The target is PRTRC system protein C.

Target sequence: MLLATQLERIFIFIDNGQEIRLTDPEPKWSVEVVMNFYANTYPILTTSKVSAPKIKDDAVEYRFESVIGTKG

Starting binder sequence: SGARAALLRWLIRNPRSFRIALSYLQILIDIAEEQGPDAARRWVEERRREEPGDELLRYLLPFVREQHRRAGPGLREVLVREYESFERIFRALQ

Predicted complex (target, then binder):
């Protein structure tokens, strides 16, 4: 196989009004496991949910969105 | 089906988009599993609306709508089969 079947993943969230873009630490991890992994560095992610992704610039973009202060 | 044939014909002539199509299919499978088939269809409809010049989505949306119409609650299972079929074609082209 010369090319991977799927695009790389990129993870995005807002922390203190700043957009943060993170690379994929392990392609085999579910998106929720990735979010939990990064929650060790960005505590807001402990109370975030994964939004529906987008495909952009040959990557799959997953957005982590805080649920605190939003309607459920 | 006609929408499936059109999509595959386009992908064979545009092989760089095959990985993008497979990634779309995986996302649709995941959404259908987590939120149901209507949510998967709505997701791709929104992508098409947000990217009106995206030629892949011109072929992908009719395909997804056709499969959603035919399969109803079984859409996820159909998309899994279609992913496997598209992947085999993709591998054969490499």
């Amino acid at each position: 196989m010369l090319l991977a079947t799927q695009l790389e993943r990129i993870f995005i969230f807002i922390d203190n009004g700043q957009e943060i873009r993170l690379t994929d630490p392990e392609p085999k991890w579910s998106v929720e496991v990735v979010m939990n992994f990064y929650a060790n560095t960005y505590p807001i992610l402990t109370t975030s949910k994964v939004s529906a992704p987008k495909i952009k610039d040959d990557a799959v973009e997953y957005r982590f969105e805080s649920v605190i202060g939003t309607k459920g | 089906s006609g929408a499936r044939a059109a999509l595959l014909r386009w992908l064979i002539r545009n092989p760089r988009s095959f990985r993008i199509a497979l990634s779309y299919l995986q996302i649709l499978i995941d959404i259908a599993e987590e939120q149901g088939p209507d949510a998967a269809r709505r997701w791709v409809e929104e992508r098409r609306r947000e990217e009106p010049g995206d030629e892949l989505l011109r072929y992908l949306l009719p395909f997804v709508r056709e499969q959603h119409r035919r399969a109803g609650p079984g859409l996820r299972e159909v998309l899994v089969r279609e992913y496997e079929s598209f992947e085999r074609i993709f591998r054969a082209l490499q």

Every structure and every change in binding described here was predicted by computer, and none was measured at the bench.

## Variant 1: P15E/R19A/S23F

On the binder's second helix, P15E/R19A/S23F was predicted to be severely damaging compared with the starting design, our initial reference. Binder R19 had lain against target L3, A4 and L7 and hydrogen-bonded to the backbone of A4 and Q6. Binder S23 had bonded to the backbone of target L7, while P15 had no lasting contact. The variant could not be placed reliably, plausibly because neither alanine nor phenylalanine has a side chain that can make those bonds.

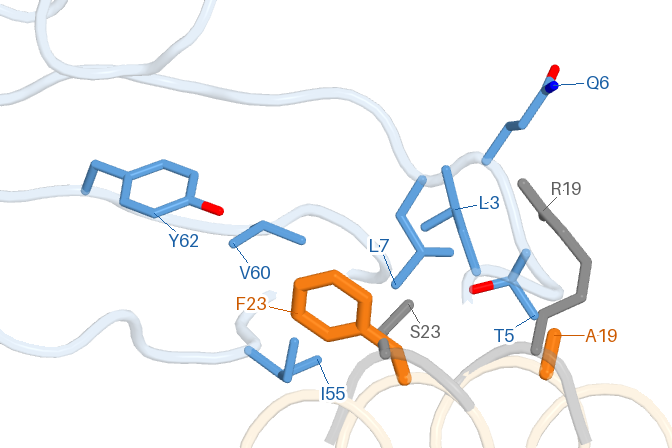
Binder changes S23F and R19A near target L3, Q6 and L7, with old side chains gray, new ones orange and target residues blue. The close-ups each come from a single predicted structure, whose polar contacts are dashed; the description keeps to bonds found in a majority of the models.

## Variant 2: Q26N/Y83N/Q94F

Q26N/Y83N/Q94F was expected to reduce affinity sharply. In the reference, binder Q26 and Y83 both hydrogen-bonded to target Q6, reaching it from the second and fifth helices, and the binder's terminal Q94 only grazed target L2 and L3. Asparagine is polar too, but may be too short to span the same gaps. No dependable complex emerged to check that idea.

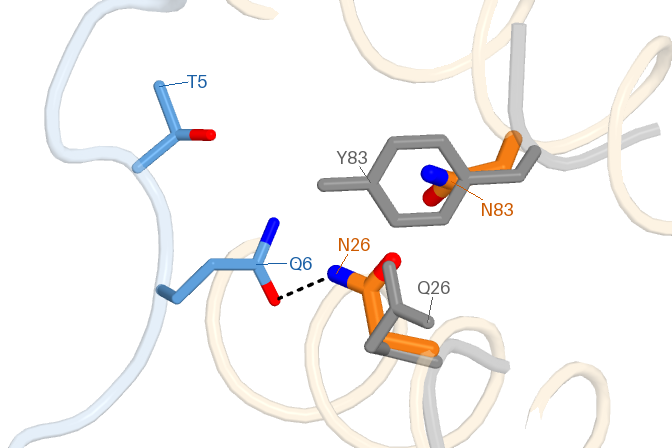
Binder changes Q26N and Y83N beside target T5 and Q6.

## Variant 3: R19Q/I27L/E50D

With R19Q/I27L/E50D, the design was far less likely to bind, by the model. Besides R19 and its backbone bonds, these changes replaced binder I27, which rested on target P53, I55 and V60, and binder E50, which formed a salt bridge with target K54. The substitutions look mild, yet the binding arrangement became uncertain, suggesting that reach and shape matter as well as chemical class.

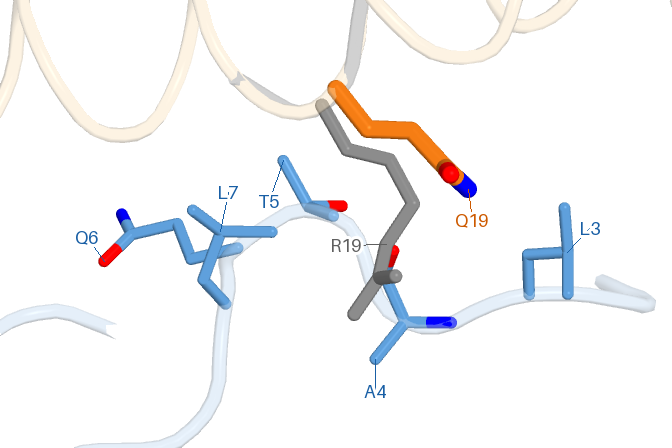
Binder change R19Q, overlaid on the reference pose, alongside target L3 through L7.

## Variant 4: I20K/S23L/R91V

I20K/S23L/R91V was expected to hurt badly. Binder I20 had sat against target L7 and I55, a hydrophobic patch that probably suits a charged lysine poorly. The other changes removed the binder's S23 hydroxyl and the hydrogen bonds from its R91 to target T5 and the L3 backbone. Any of these could explain why no convincing fit was found.

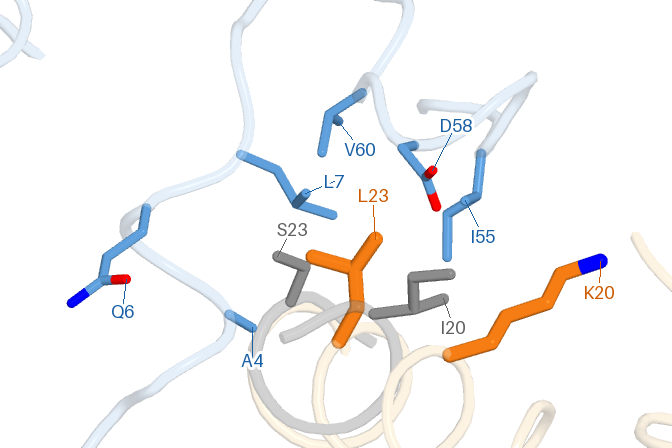
Binder changes S23L and I20K near target L7, I55 and V60.

## Variant 5: L22I/R47K/R91K

The conservative set L22I/R47K/R91K was predicted to be damaging. Binder L22 had touched target T5, and binder R47 had stood near the similarly charged target K54, a pairing that lysine would not relieve. At binder position 91, lysine kept the charge but lacked arginine's broad hydrogen-bonding head. That may have mattered, though the new contacts could not be established.

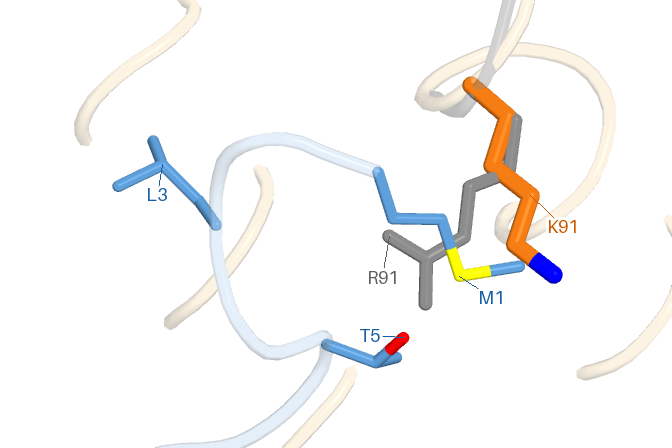
Binder change R91K, superimposed on the reference pose, with target M1, L3 and T5.

## Variant 6: E50R/F90H/R91Y

Affinity was expected to fall with E50R/F90H/R91Y. The binder's acidic partner for target K54 became positive, presumably trading attraction for repulsion. Binder F90 and R91, which had both engaged target T5, changed at the same time. With no trustworthy placement for the variant, the blame could not be divided.

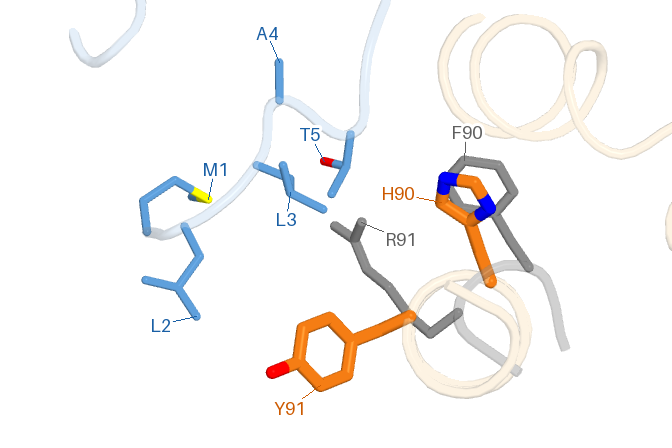
Binder changes R91Y and F90H beside target M1 through T5.

## Variant 7: I20T

The single change I20T was expected to enhance affinity. Threonine lay against target L7 and I55 just as isoleucine had, and neighbouring binder R19 gained contact with target T5. Threonine keeps isoleucine's branching near the backbone but is smaller and more polar, so it may have let the helix settle more comfortably. This variant became the reference, and T20 was carried forward.

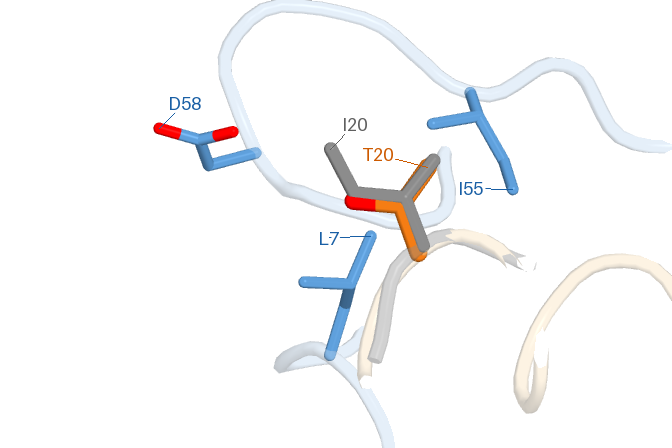
Binder change I20T with target L7, I55 and D58.

## Variant 8: R19G/Y24W/Q26M

Against the new reference, R19G/Y24W/Q26M was predicted to be highly damaging. Glycine removed the binder side chain that held the backbone of target A4 and Q6, and it also tends to loosen helices. Tryptophan added bulk where binder Y24 met target I55, and methionine could not reproduce the hydrogen bond from binder Q26 to target Q6. The prediction settled on no clear complex.

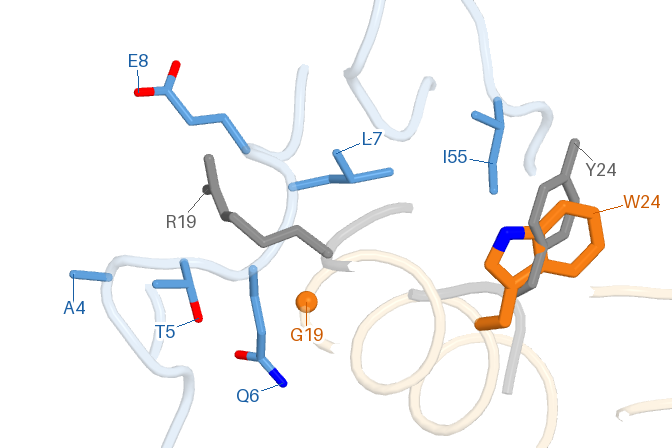
Binder changes R19G and Y24W near target A4, Q6, L7 and I55.

## Variant 9: R19A/S23T/Y24W

By the model, R19A/S23T/Y24W made binding much less likely. The binder again lost R19 and gained a larger ring at the position facing target I55. Threonine preserved a hydroxyl at binder position 23, which had bonded to the backbone of target L7, but in this company that was not enough to keep a well-defined interface.

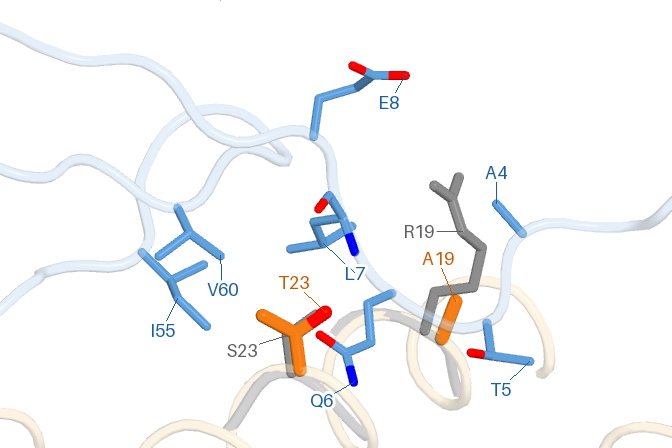
Binder changes R19A and S23T, laid over the reference pose, with target A4, Q6 and L7.

## Variant 10: T20V/P52A/Y83H

A large loss of affinity was expected from T20V/P52A/Y83H. Valine is close to threonine in shape, so it might have fitted against target L7 and I55, whereas histidine may have fallen short of the bond between binder Y83 and target Q6. Binder P52 had no persistent target contact but could have stiffened its loop. The modelled placement was too uncertain to separate these possibilities.

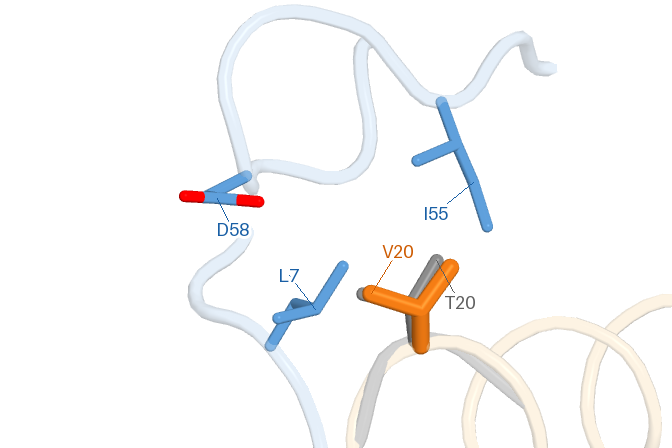
Binder change T20V next to target L7, I55 and D58.

## Variant 11: R19Y/Y83L/Q94F

R19Y/Y83L/Q94F was expected to hurt greatly. In the reference, binder R19 bonded to the backbone of target Q6 and binder Y83 also bonded to that residue, while binder Q94 merely brushed target L3. Leucine offers no side-chain hydrogen bond, and a rigid tyrosine probably cannot follow arginine's path. No reliable bound structure was obtained.

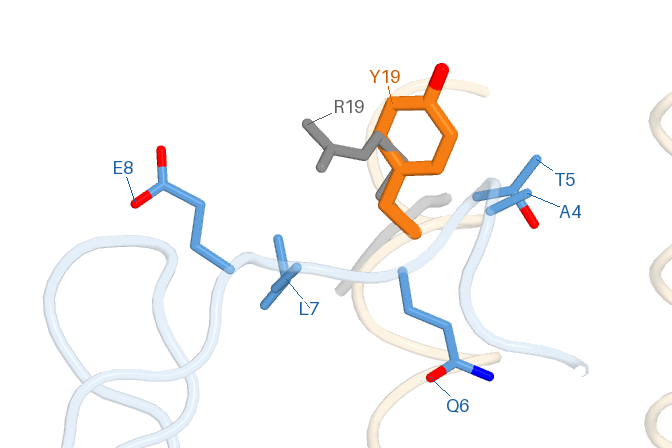
Binder change R19Y alongside target A4 through E8.

## Variant 12: L22H/S23V/I27V

The combination L22H/S23V/I27V was predicted to be very damaging. Binder S23 lost the hydroxyl suited to the backbone of target L7, binder I27 was shortened where it met target P53 and I55, and a polar ring replaced the leucine against target T5. The fit of the second helix may have suffered all along its face, although the new geometry remained unresolved.

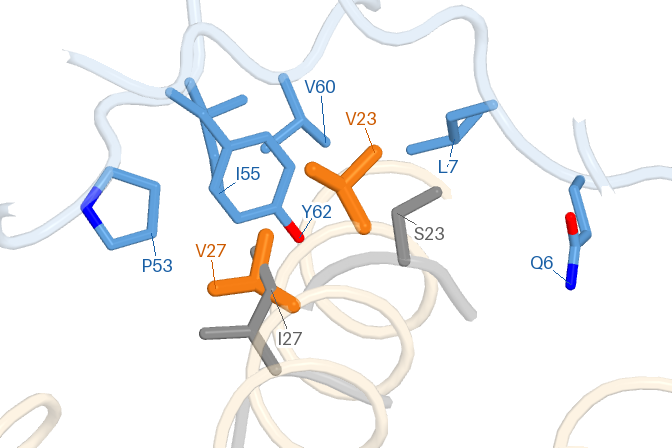
Binder changes S23V and I27V near target L7, P53 and I55.

## Variant 13: Q26R

On its own, Q26R was expected to reduce affinity. The binder's new arginine still lay against target Q6, but the hydrogen bond made by glutamine was gone. An amide can both donate and accept hydrogen bonds, whereas arginine's side chain only donates, so it may have been a poorer partner here. The reference kept Q26.

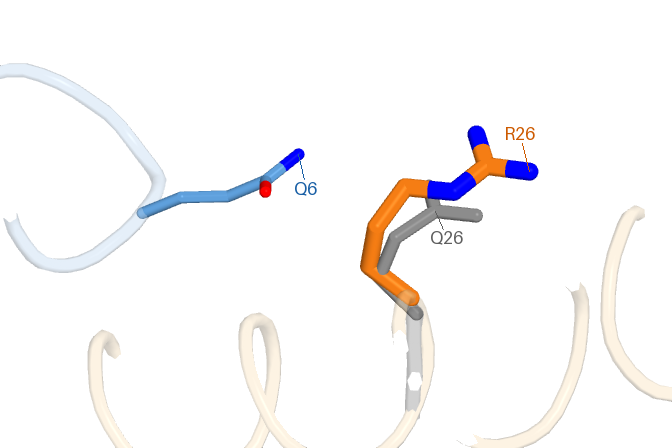
Binder change Q26R beside target Q6.

## Variant 14: T20L/Y24I/Q94K

T20L/Y24I/Q94K left the design far less likely to bind, by the model. Binder L20 still touched target L7 and I55, but binder I24 no longer held the tyrosine's contact with target I55. At the binder's tail, K94 made no stable contact and R91 lost its bond to the backbone of target L3. The interface thus appeared to loosen in separate regions at once.

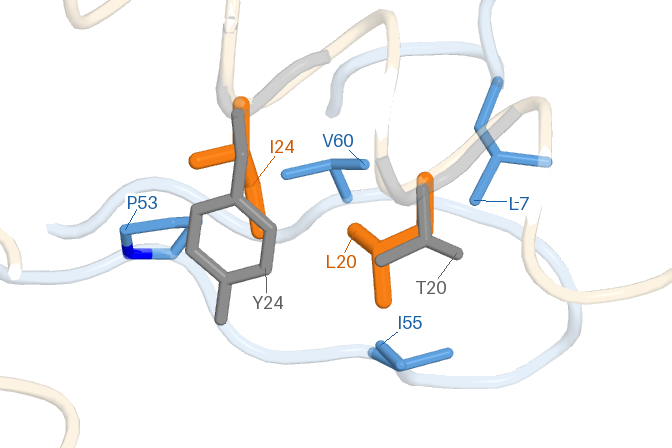
Binder changes T20L and Y24I near target L7, P53 and I55, with the reference binder overlaid on the variant's pose.

## Variant 15: R19P/L22K/R47E

Severe damage was predicted for R19P/L22K/R47E. Proline removed the bonding side chain of binder R19 and probably strained the helix, while lysine put a charge where binder L22 had met target T5. In principle, glutamate at binder position 47 could attract target K54, but without a credible complex any such benefit stayed hidden.

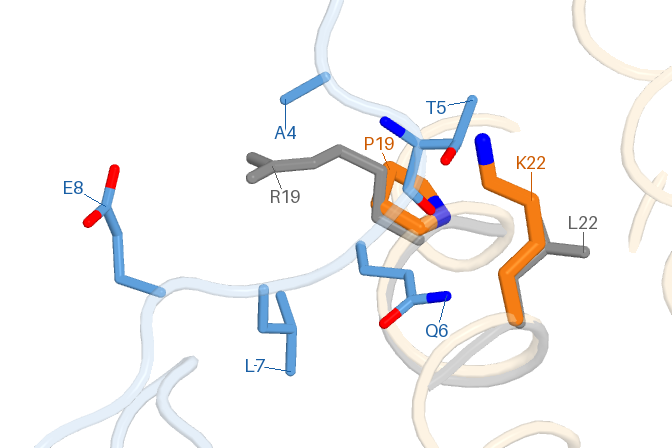
Binder changes R19P and L22K, placed on the reference pose, with target A4 through E8.

## Variant 16: R19N/T20I/Y83R

R19N/T20I/Y83R was expected to lower affinity steeply. It restored the less favored isoleucine against target L7 and I55, shortened the binder side chain that reached the backbone of target A4 and Q6, and replaced the tyrosine bonded to target Q6. Each change was a plausible liability, and the binder's position on the target became ill-defined.

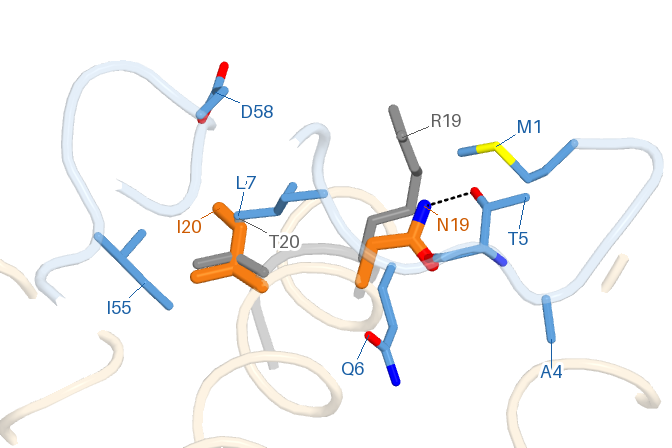
Binder changes R19N and T20I near target A4, Q6, L7 and I55.

## Variant 17: S23Y/I27L/E50W

The model made binding much less likely for S23Y/I27L/E50W. Binder S23 had sat close enough to bond to the backbone of target L7, probably leaving little room for a tyrosine ring. Tryptophan could not keep the salt bridge to target K54, and leucine altered the shape presented to target P53 and I55. No secure placement resulted.

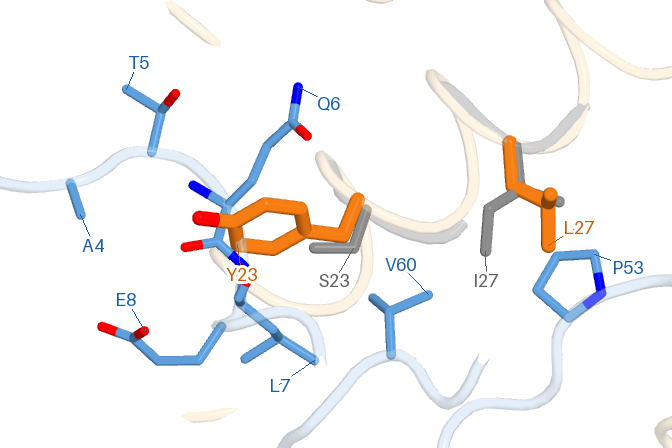
Binder changes S23Y and I27L, overlaid on the reference pose, with target L7, P53 and V60.

## Variant 18: Q26R/W43Y/Q67A

Q26R/W43Y/Q67A was predicted to be advantageous. On the binder's third helix, Y43 kept tryptophan's hydrogen bond to the backbone of target P53 and added contact with target A52, while nearby R47 came to rest against target K54. Binder R26 again touched target Q6 without bonding, and binder R19 gave up its packing against target A4 and T5.

Since Q26R alone had been unfavorable, the gain presumably came from the other changes or from the combination. W43Y is the more visible candidate, because binder position 67 had no regular target contact before or after, but no variant isolated it. All three changes passed into the new reference.

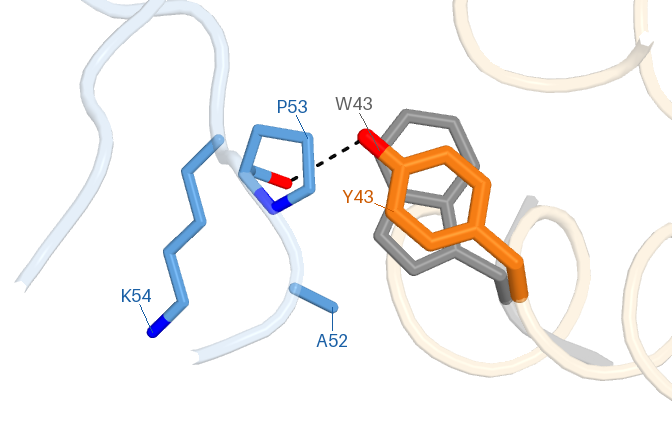
Binder change W43Y beside target A52, P53 and K54.

## Variant 19: I12L/R48L/E82P

I12L/R48L/E82P was expected to help. None of these positions, in the binder's first, third and fifth helices, had a sustained target contact before or after. Elsewhere, binder R91 gained packing against target T5, and binder Q94 against target L3. Proline might have shifted the last helix, but the contacts do not directly explain the gain. All three changes were kept.

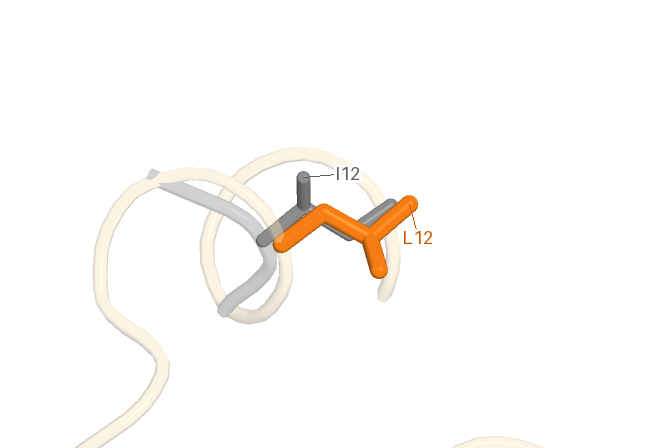
Binder change I12L, with no target residue near enough to be shown.

## The final design and what the target favors

Variant 19 was the best design overall, carrying I12L/I20T/Q26R/W43Y/R48L/Q67A/E82P. By the model, it was far more likely to bind than the starting design.

Final binder sequence: SGARAALLRWLLRNPRSFRTALSYLRILIDIAEEQGPDAARRYVEERLREEPGDELLRYLLPFVREAHRRAGPGLREVLVRPYESFERIFRALQ

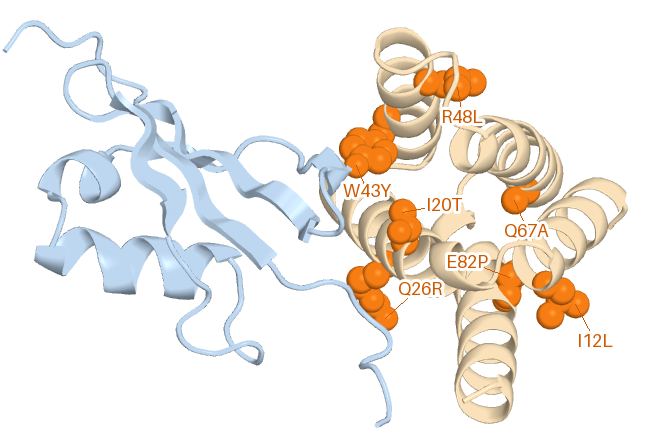
The whole final complex, with the target pale blue, the binder pale orange and side chains that differ from the start as orange spheres.

The predictions favored a binder that hydrogen-bonds to the exposed backbone of the target's loop from L3 to L7. That called for a long arginine at binder position 19 and a small serine at 23. Binder Y83 supplied a hydrogen bond to target Q6, binder L22, E87, F90 and R91 gathered around target T5, and in the final design binder Q94 bonded to the backbone of target L3.

Toward target A52 through I55, the predictions favored close-fitting side chains with a few polar anchors. On the binder, these were a compact threonine at 20 against target L7 and I55, tyrosine at 24 and isoleucine at 27 for hydrophobic contact, a hydrogen-bonding aromatic at 43 for the backbone of target P53, and glutamate at 50 opposite target K54.

The predictions argued against replacing binder R19 or Y83, enlarging S23, or giving up E50. Every variant that did so fared worse, although each carried other changes too, so these warnings are inferences from a pattern. What the predictions favored was keeping those polar anchors and adjusting the fit around them.